A minibinder against a RimJ/RimL family N-acetyltransferase

An exposed hydrophobic patch bordered by charges of both signs poses a double problem: a partner has to cover the nonpolar surface while accommodating the polar groups around it. Such a site, on a RimJ/RimL family protein N-acetyltransferase from Hyphomicrobiales, was the target of a 72-residue helical minibinder. Every structure and binding outcome described here came from computation rather than experiment.

Target sequence: MDGLVGSLDVTRARLEDLTFVMATERIEAYAELVGRSSEAQHRAFMVDDRHAYFIGRLEGRPIGFVIIRDWQSWDGVALVKRIVVTEPGHGWGGALLARAVDRVFEDTTCHRLAIGLFPENDRARRTYERVGFRNEGTARGAVFFKGEHRDELVMAMLRPDWEAIRQEKG

Starting binder sequence: MTEIERLTIEYDALTAQFKVQRAPVQELLKKEPDDLSPAEAERLERLWAELVKLTRVIDDVYDEIQRLKREQ

Computed backbone of the complex, before any changes:
């Protein structure tokens, strides 16, 4: 994880990265897992100060994106709205998430960064735990997805948690 | 004035310009796409293209600032 995290280039998205974001969230294998936003919605989010888009690249090749909602909110609470990689099984999701977490805590006054997932997604849960997110339990019926209310496992990282991880590495 | 200081002034000016230029785009995006007149839709695409160009310039200036900082 740490070596891959160091080699992954993670930068704020450019407006033209919209095409990559839309294509990646529309990968057919993700149809039952990943929400999709329209072009108009992404345009609105990308020029809005409350959203931050990040693109992860390996040797210049885009491999995934992260959307943070409530970027620099007044109450210090933000959400990883969406994280998607072009190919699963390479550790890219964890590396991208770790770098995005750093950007949130370094570039804003965020206290709490949350992420949600479907409870049966054990691979994602383990990945988020390795990054430093802690399980907070299941929010019953918290997500409306494809016409149904579904449970959501909620995980979060607090600034002190992030600072402890950073100090152990320094 | 150092080159980094000059570029930082330019970066700040470009960022301020971005905040001005995004406002009419944000206004048009409050409407659902089907509610835009043909004239409004054409204006939105033109303004969006200008924002894309502006952000490329901003990113280039930012990258040059970071490059120079690493050399010092």
């Amino acid at each position: 994880m740490d070596g891959l995290v160091g080699s992954l280039d993670v930068t704020r998205a450019r407006l033209e990265d919209l095409t990559f974001v839309m294509a990646t969230e529309r990968i057919e294998a993700y149809a039952e897992l990943v929400g999709r936003s329209s072009e108009a919605q992404h345009r609105a989010f990308m020029v809005d100060d409350r959203h931050a888009y990040f693109i992860g690249r390996l040797e210049g090749r885009p491999i995934g994106f992260v959307i943070i909602r409530d970027w620099q909110s007044w109450d210090g609470v933000a959400l990883v709205k969406r994280i998607v990689v072009t190919e699963p099984g390479h550790g890219w999701g964890g590396a991208l998430l770790a770098r995005a977490v750093d950007r949130v805590f370094e570039d804003t006054t965020c206290h709490r960064l949350a992420i949600g997932l479907f409870p049966e997604n054990d691979r994602a849960r383990r990945t988020y735990e390795r990054v430093g997110f802690r399980n907070e339990g299941t929010a019953r019926g918290a997500v409306f997805f494809k016409g149904e209310h579904r449970d959501e496992l909620v995980m979060a990282m607090l600034r002190p948690d992030w600072e402890a991880i950073r100090q152990e590495k320094g | 004035m150092t080159e980094i200081e000059r570029l930082t002034i330019e970066y700040d000016a470009l960022t301020a310009q971005f905040k001005v230029q995004r406002a009419p785009v944000q206004e048009l995006l409050k409407k659902e796409p089907d509610d835009l007149s043909p004239a409004e839709a054409e204006r939105l695409e033109r303004l969006w293209a200008e924002l894309v160009k502006l952000t490329r310039v901003i990113d280039d200036v930012y990258d040059e600032i970071q490059r120079l900082k690493r050399e010092q």

In the starting model, binder Trp48 lay against target Leu15, Arg43 and Val47. The binder's first helix ran past target Ala44, Val47 and Asp49, and its second crossed target Arg14, Leu15 and Glu16. A script chose the substitutions, and each mutant was built from and compared with the incumbent, the best design up to that point.

The first mutant, R56N/D59H, replaced two charged residues on the second helix, where Arg56 had formed a salt bridge with target Glu16 and Asp59 with target Arg14. Once the pair was adopted, the binder was predicted to bind more tightly, and it became the incumbent. Asn56 hydrogen-bonded to target Arg14 and Glu16, and His59 rested against target Arg12 and Arg14, although binder Gln26 lost its hydrogen bond to the backbone of target Val47. Exposed salt bridges often contribute little, so closer packing may have outweighed them, but this comparison could not separate the substitutions.

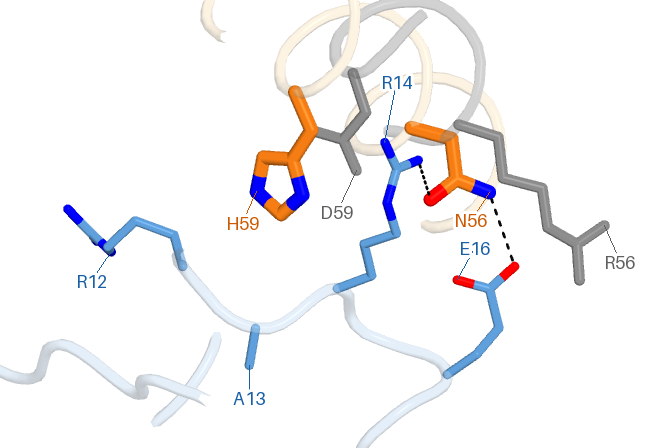
R56N/D59H beside target Arg12, Ala13, Arg14 and Glu16, with old side chains in gray, new ones in orange and target residues in blue. Here and below, any dashes link polar atoms that lie close in one sampled model; a bond that most other predictions lack is treated as absent in the text.

T55D altered a second-helix threonine that had lain against target Leu15. With this substitution, predicted engagement was enhanced, and the mutant became the incumbent. Asp55 kept the packing and added a hydrogen bond to the Leu15 backbone. Binder Gln26 regained its backbone hydrogen bond, and binder Phe18 shifted from target Val47 to Leu15. The carboxylate probably satisfied an exposed backbone amide that threonine had not reached.

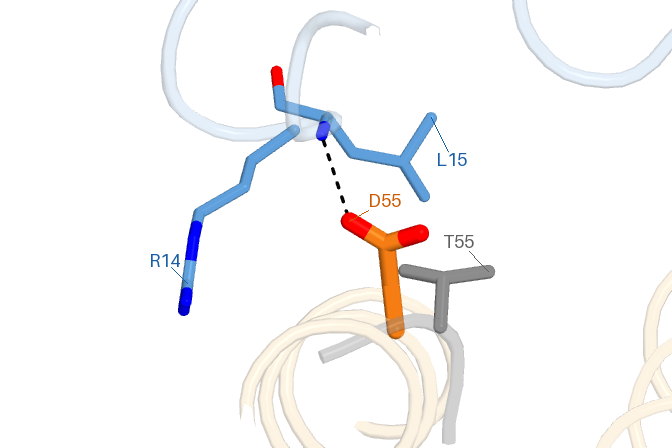
T55D beside target Arg14 and Leu15.

V52I/N56Y enlarged two residues on the same helix. In the incumbent, Val52 touched target Leu15 and Glu16, and Asn56 hydrogen-bonded to target Arg14. The pair appeared to leave computed affinity lower and was discarded. Ile52 retained only the Leu15 contact, while Tyr56 leaned on Arg14 without the hydrogen bond. Either crowding or the lost polar contact could have been responsible.

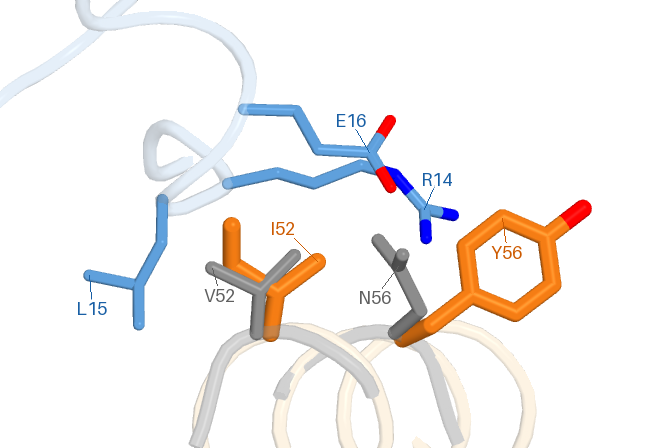
V52I/N56Y beside target Arg14, Leu15 and Glu16.

L29M changed a first-helix leucine that had nestled against target Ala40, Arg43 and Ala44. The modelled result was essentially no change in binding, and the incumbent stood. Met29 touched Arg43 and Ala44 but not Ala40, which suggested that another nonpolar chain could serve without reproducing the exact fit.

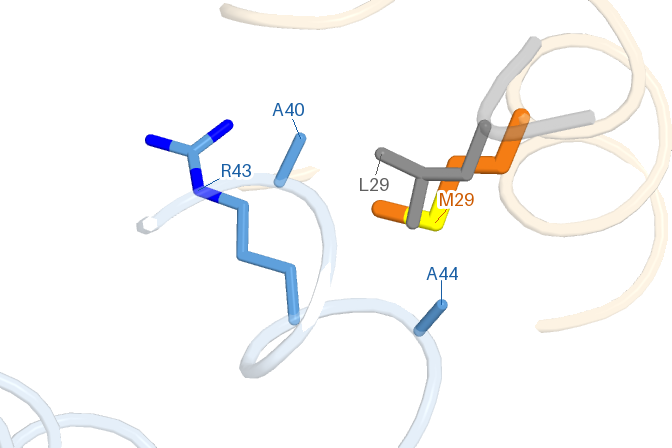
L29M beside target Ala40, Arg43 and Ala44.

L51V shortened a second-helix residue in contact with target Leu15. Relative to the incumbent, it seemed to leave predicted complex formation unaffected, and it was not kept. Val51 only grazed Leu15, so the original contact was probably peripheral.

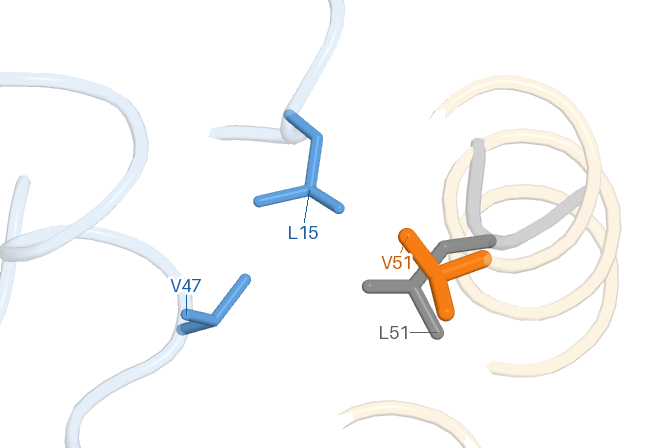
L51V beside target Leu15 and Val47.

L29K/N56D placed a charge on each helix, where Leu29 had covered target Ala40, Arg43 and Ala44 and Asn56 had hydrogen-bonded to target Arg14. With both in place, the binder was predicted to bind far more loosely, and the mutant was dropped. Lys29 lay against the similarly charged Arg43, while Asp56 formed a salt bridge with Arg14 but sat near the carboxylate of target Glu16. Binder Gln26 also lost its packing against target Val47. Repulsion at either position or both, perhaps with the loss of nonpolar cover, was the likely cause.

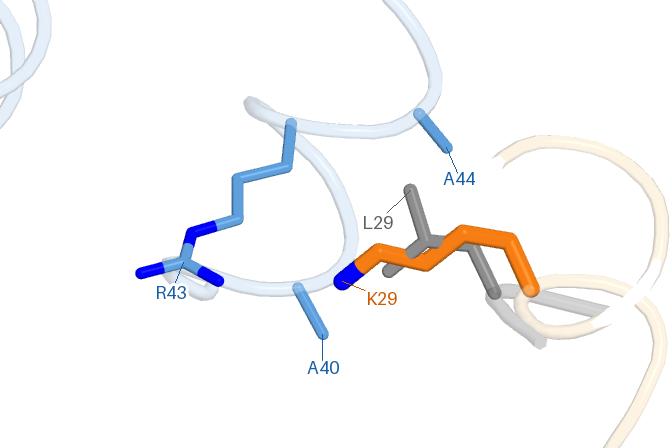
L29K beside target Ala40, Arg43 and Ala44.

R22E/D60E reversed one charge and extended another. Arg22, on the first helix, had packed against target Val47, hydrogen-bonded to its backbone and paired with target Asp49. Asp60, on the second, had paired with target Arg14. Modelled engagement was impaired, and the incumbent remained. Glu22 scarcely reached Val47, and Glu60 only brushed Arg14. Binder Lys19 picked up the salt bridge to Asp49 and binder His59 hydrogen-bonded to the backbone of target Arg12, but these contacts apparently did not repay the losses.

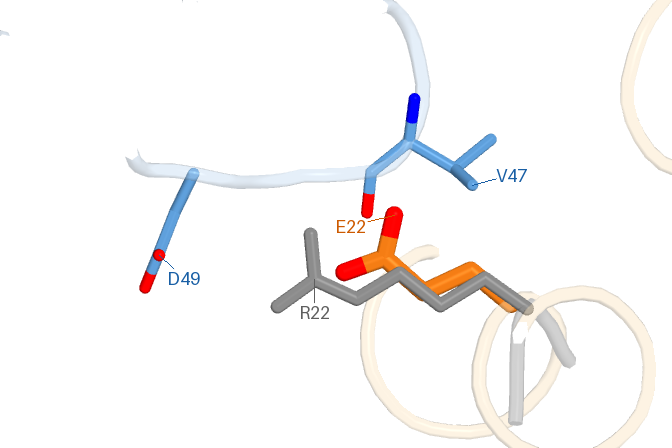
R22E beside target Val47 and Asp49.

F18Y/L44F changed Phe18, which lay on target Leu15 from the first helix, and Leu44, which hardly met target Arg43 from the second. The pair seemed to leave computed affinity about where it was and was not retained. Tyr18 made only glancing contact with target Leu15, Met46 and Val47, Phe44 settled against Arg43, and binder His59 gained a hydrogen bond to the backbone of target Arg12. Small gains and losses may have cancelled, or neither position mattered much.

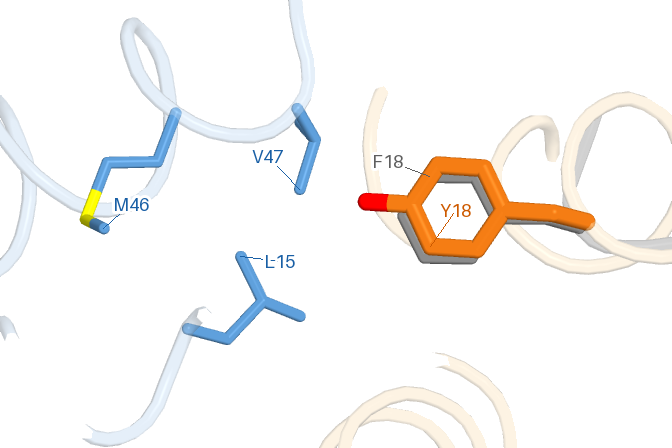
F18Y beside target Leu15, Met46 and Val47.

N56R restored the starting arginine in place of the asparagine that hydrogen-bonded to target Arg14. The predicted result was no appreciable change in binding, so Asn56 stayed. Arg56 re-formed its salt bridge with target Glu16. The two polar contacts appeared interchangeable, which pointed to D59H as the likelier source of the first mutant's gain, although Asp55 had since changed the background.

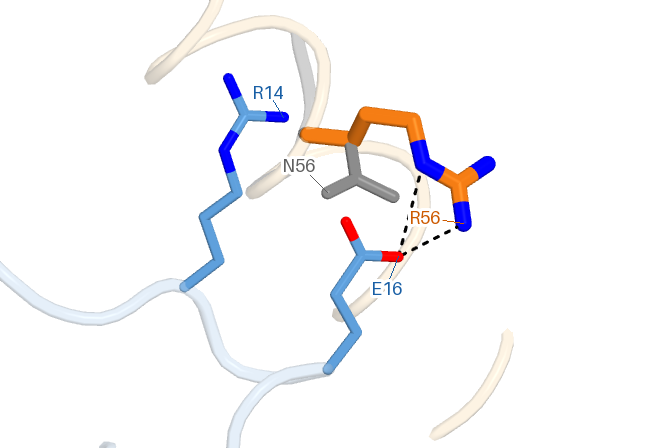
N56R beside target Arg14 and Glu16.

D55V put a nonpolar residue where aspartate had both touched target Leu15 and hydrogen-bonded to its backbone. Compared with the incumbent, it disfavored complex formation in the model and was rejected. Val55 still packed against Leu15 but could not form the hydrogen bond, and binder Phe18 moved back from target Leu15 to Val47. Packing alone therefore seemed insufficient here, as it had with threonine.

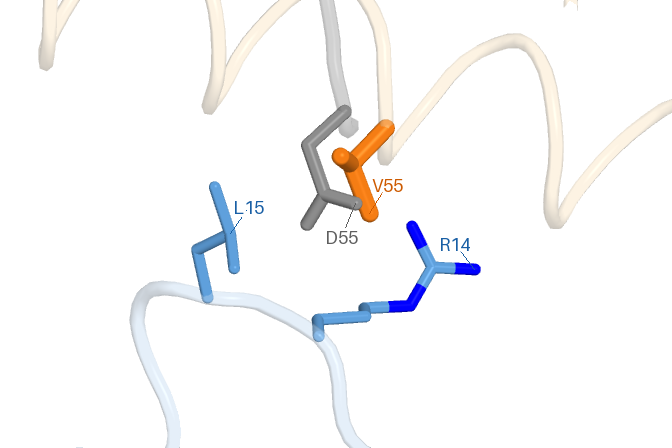
D55V beside target Arg14 and Leu15.

L29I moved the branch point of the side chain that covered target Ala40, Arg43 and Ala44. This mutant was predicted to bind much as before, and leucine was kept. Ile29 touched only Ala44. Taken with the methionine result, this implied that nonpolar character mattered more at this position than precise shape.

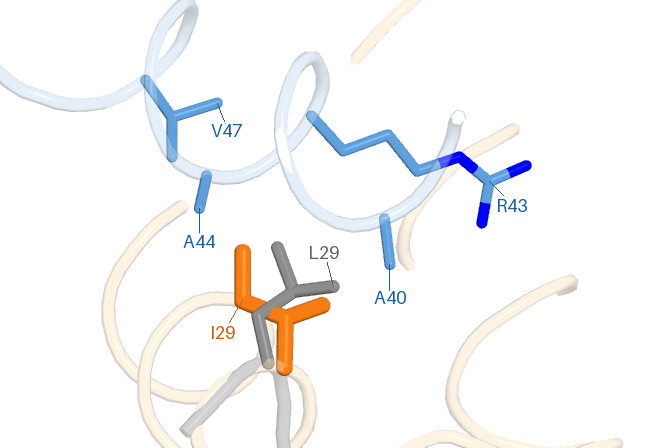
L29I beside target Ala40, Arg43, Ala44 and Val47.

D55N removed the charge from the aspartate that engaged target Leu15 and its backbone. Engagement was expected to be preserved, and the incumbent was unchanged. Asn55 retained both the packing and the backbone hydrogen bond. Since threonine and valine had lacked that bond and fared worse, the bond probably accounted for the benefit, and the charge for little.

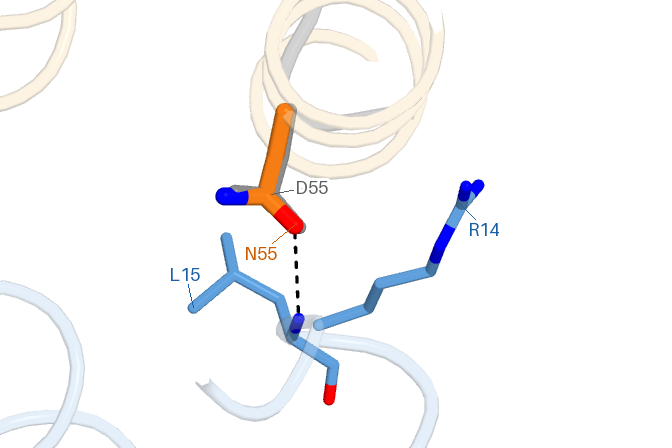
D55N beside target Arg14 and Leu15.

E45D shortened the second-helix glutamate that paired with target Arg43. It appeared to leave predicted affinity at about the same level and was not carried forward. Asp45 kept the salt bridge, presumably because the flexible arginine could meet a carboxylate at either distance.

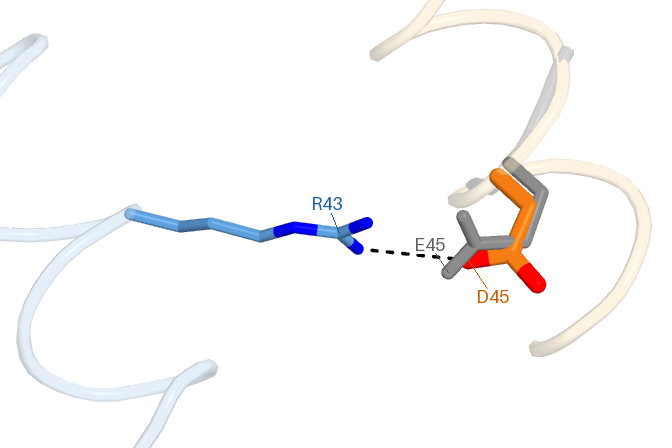
E45D beside target Arg43.

R22E/E45R exchanged charges between the helices. Arg22 had engaged target Val47 and Asp49, and Glu45 had paired with target Arg43. The computed result was a loss of binding strength, and the mutant was set aside. Glu22 still touched Val47 but lost the backbone hydrogen bond and faced the like charge of Asp49, which binder Lys19 again took up. Arg45 found no stable partner. Both mutants containing R22E had fared worse, suggesting a role for Arg22, though neither had isolated it.

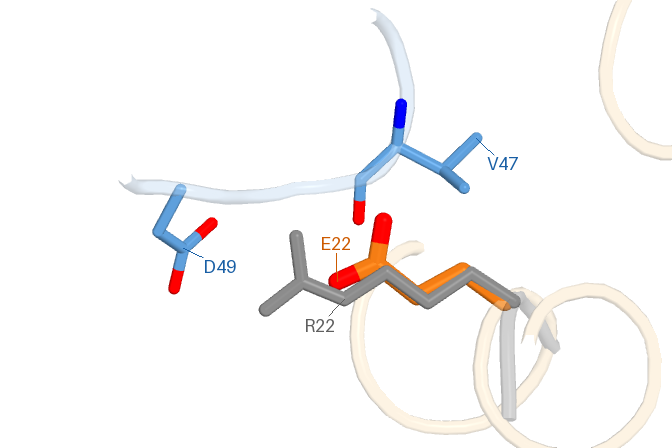
R22E, from the R22E/E45R mutant, beside target Val47 and Asp49.

E32D/E64K changed one glutamate in the binder's loop and another on its second helix, neither in lasting contact with the target. Against the incumbent, the pair seemed to leave modelled complex formation unaffected and was not adopted. Asp32 and Lys64 likewise made no persistent contact, probably because both lay outside the interface.

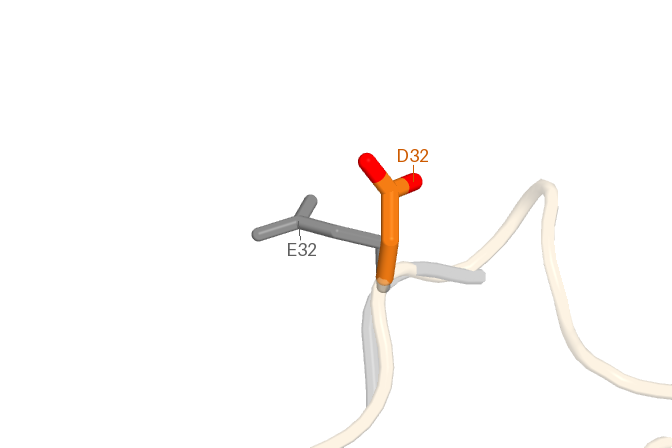
E32D, with no target residue near enough to be drawn.

The best design overall was T55D/R56N/D59H. It was predicted to bind far better than the starting binder, and its interface was modelled with confidence.

Final binder sequence: MTEIERLTIEYDALTAQFKVQRAPVQELLKKEPDDLSPAEAERLERLWAELVKLDNVIHDVYDEIQRLKREQ

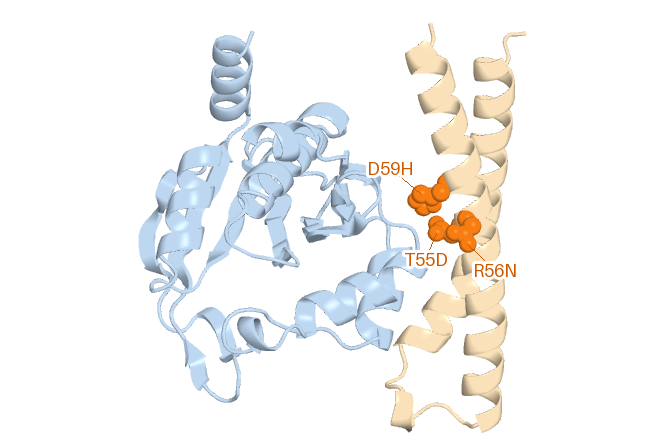
The final complex, with the target in pale blue, the binder in pale orange and the side chains of T55D/R56N/D59H as orange spheres.

The predictions favored a binder that covered the target's nonpolar side chains and also hydrogen-bonded to the backbone beside them. Binder Trp48 spanned target Leu15 and Val47, with binder Phe18, Leu51 and Val52 completing the cover of Leu15, although the tryptophan itself was never varied. Binder position 29 accepted leucine, methionine or isoleucine near target Ala44. The clearest preference was at binder position 55, for a short hydrogen-bond acceptor, aspartate or asparagine, directed at the backbone of target Leu15. Binder Arg22 and Gln26 similarly engaged the backbone of target Val47.

Around the charged rim, the favored arrangement set binder His59 against target Arg14 and the backbone of target Ala13, with binder Asp60 and Asp63 pairing with that arginine. It also placed binder Arg22 opposite target Asp49, either acidic residue at binder position 45 opposite target Arg43, and asparagine or arginine at binder position 56. The predictions argued against giving up the backbone hydrogen bond at position 55. On the less certain evidence of double mutants, they also argued against added bulk at positions 52 and 56 together, and against like charges near target Arg43, Glu16 or Asp49.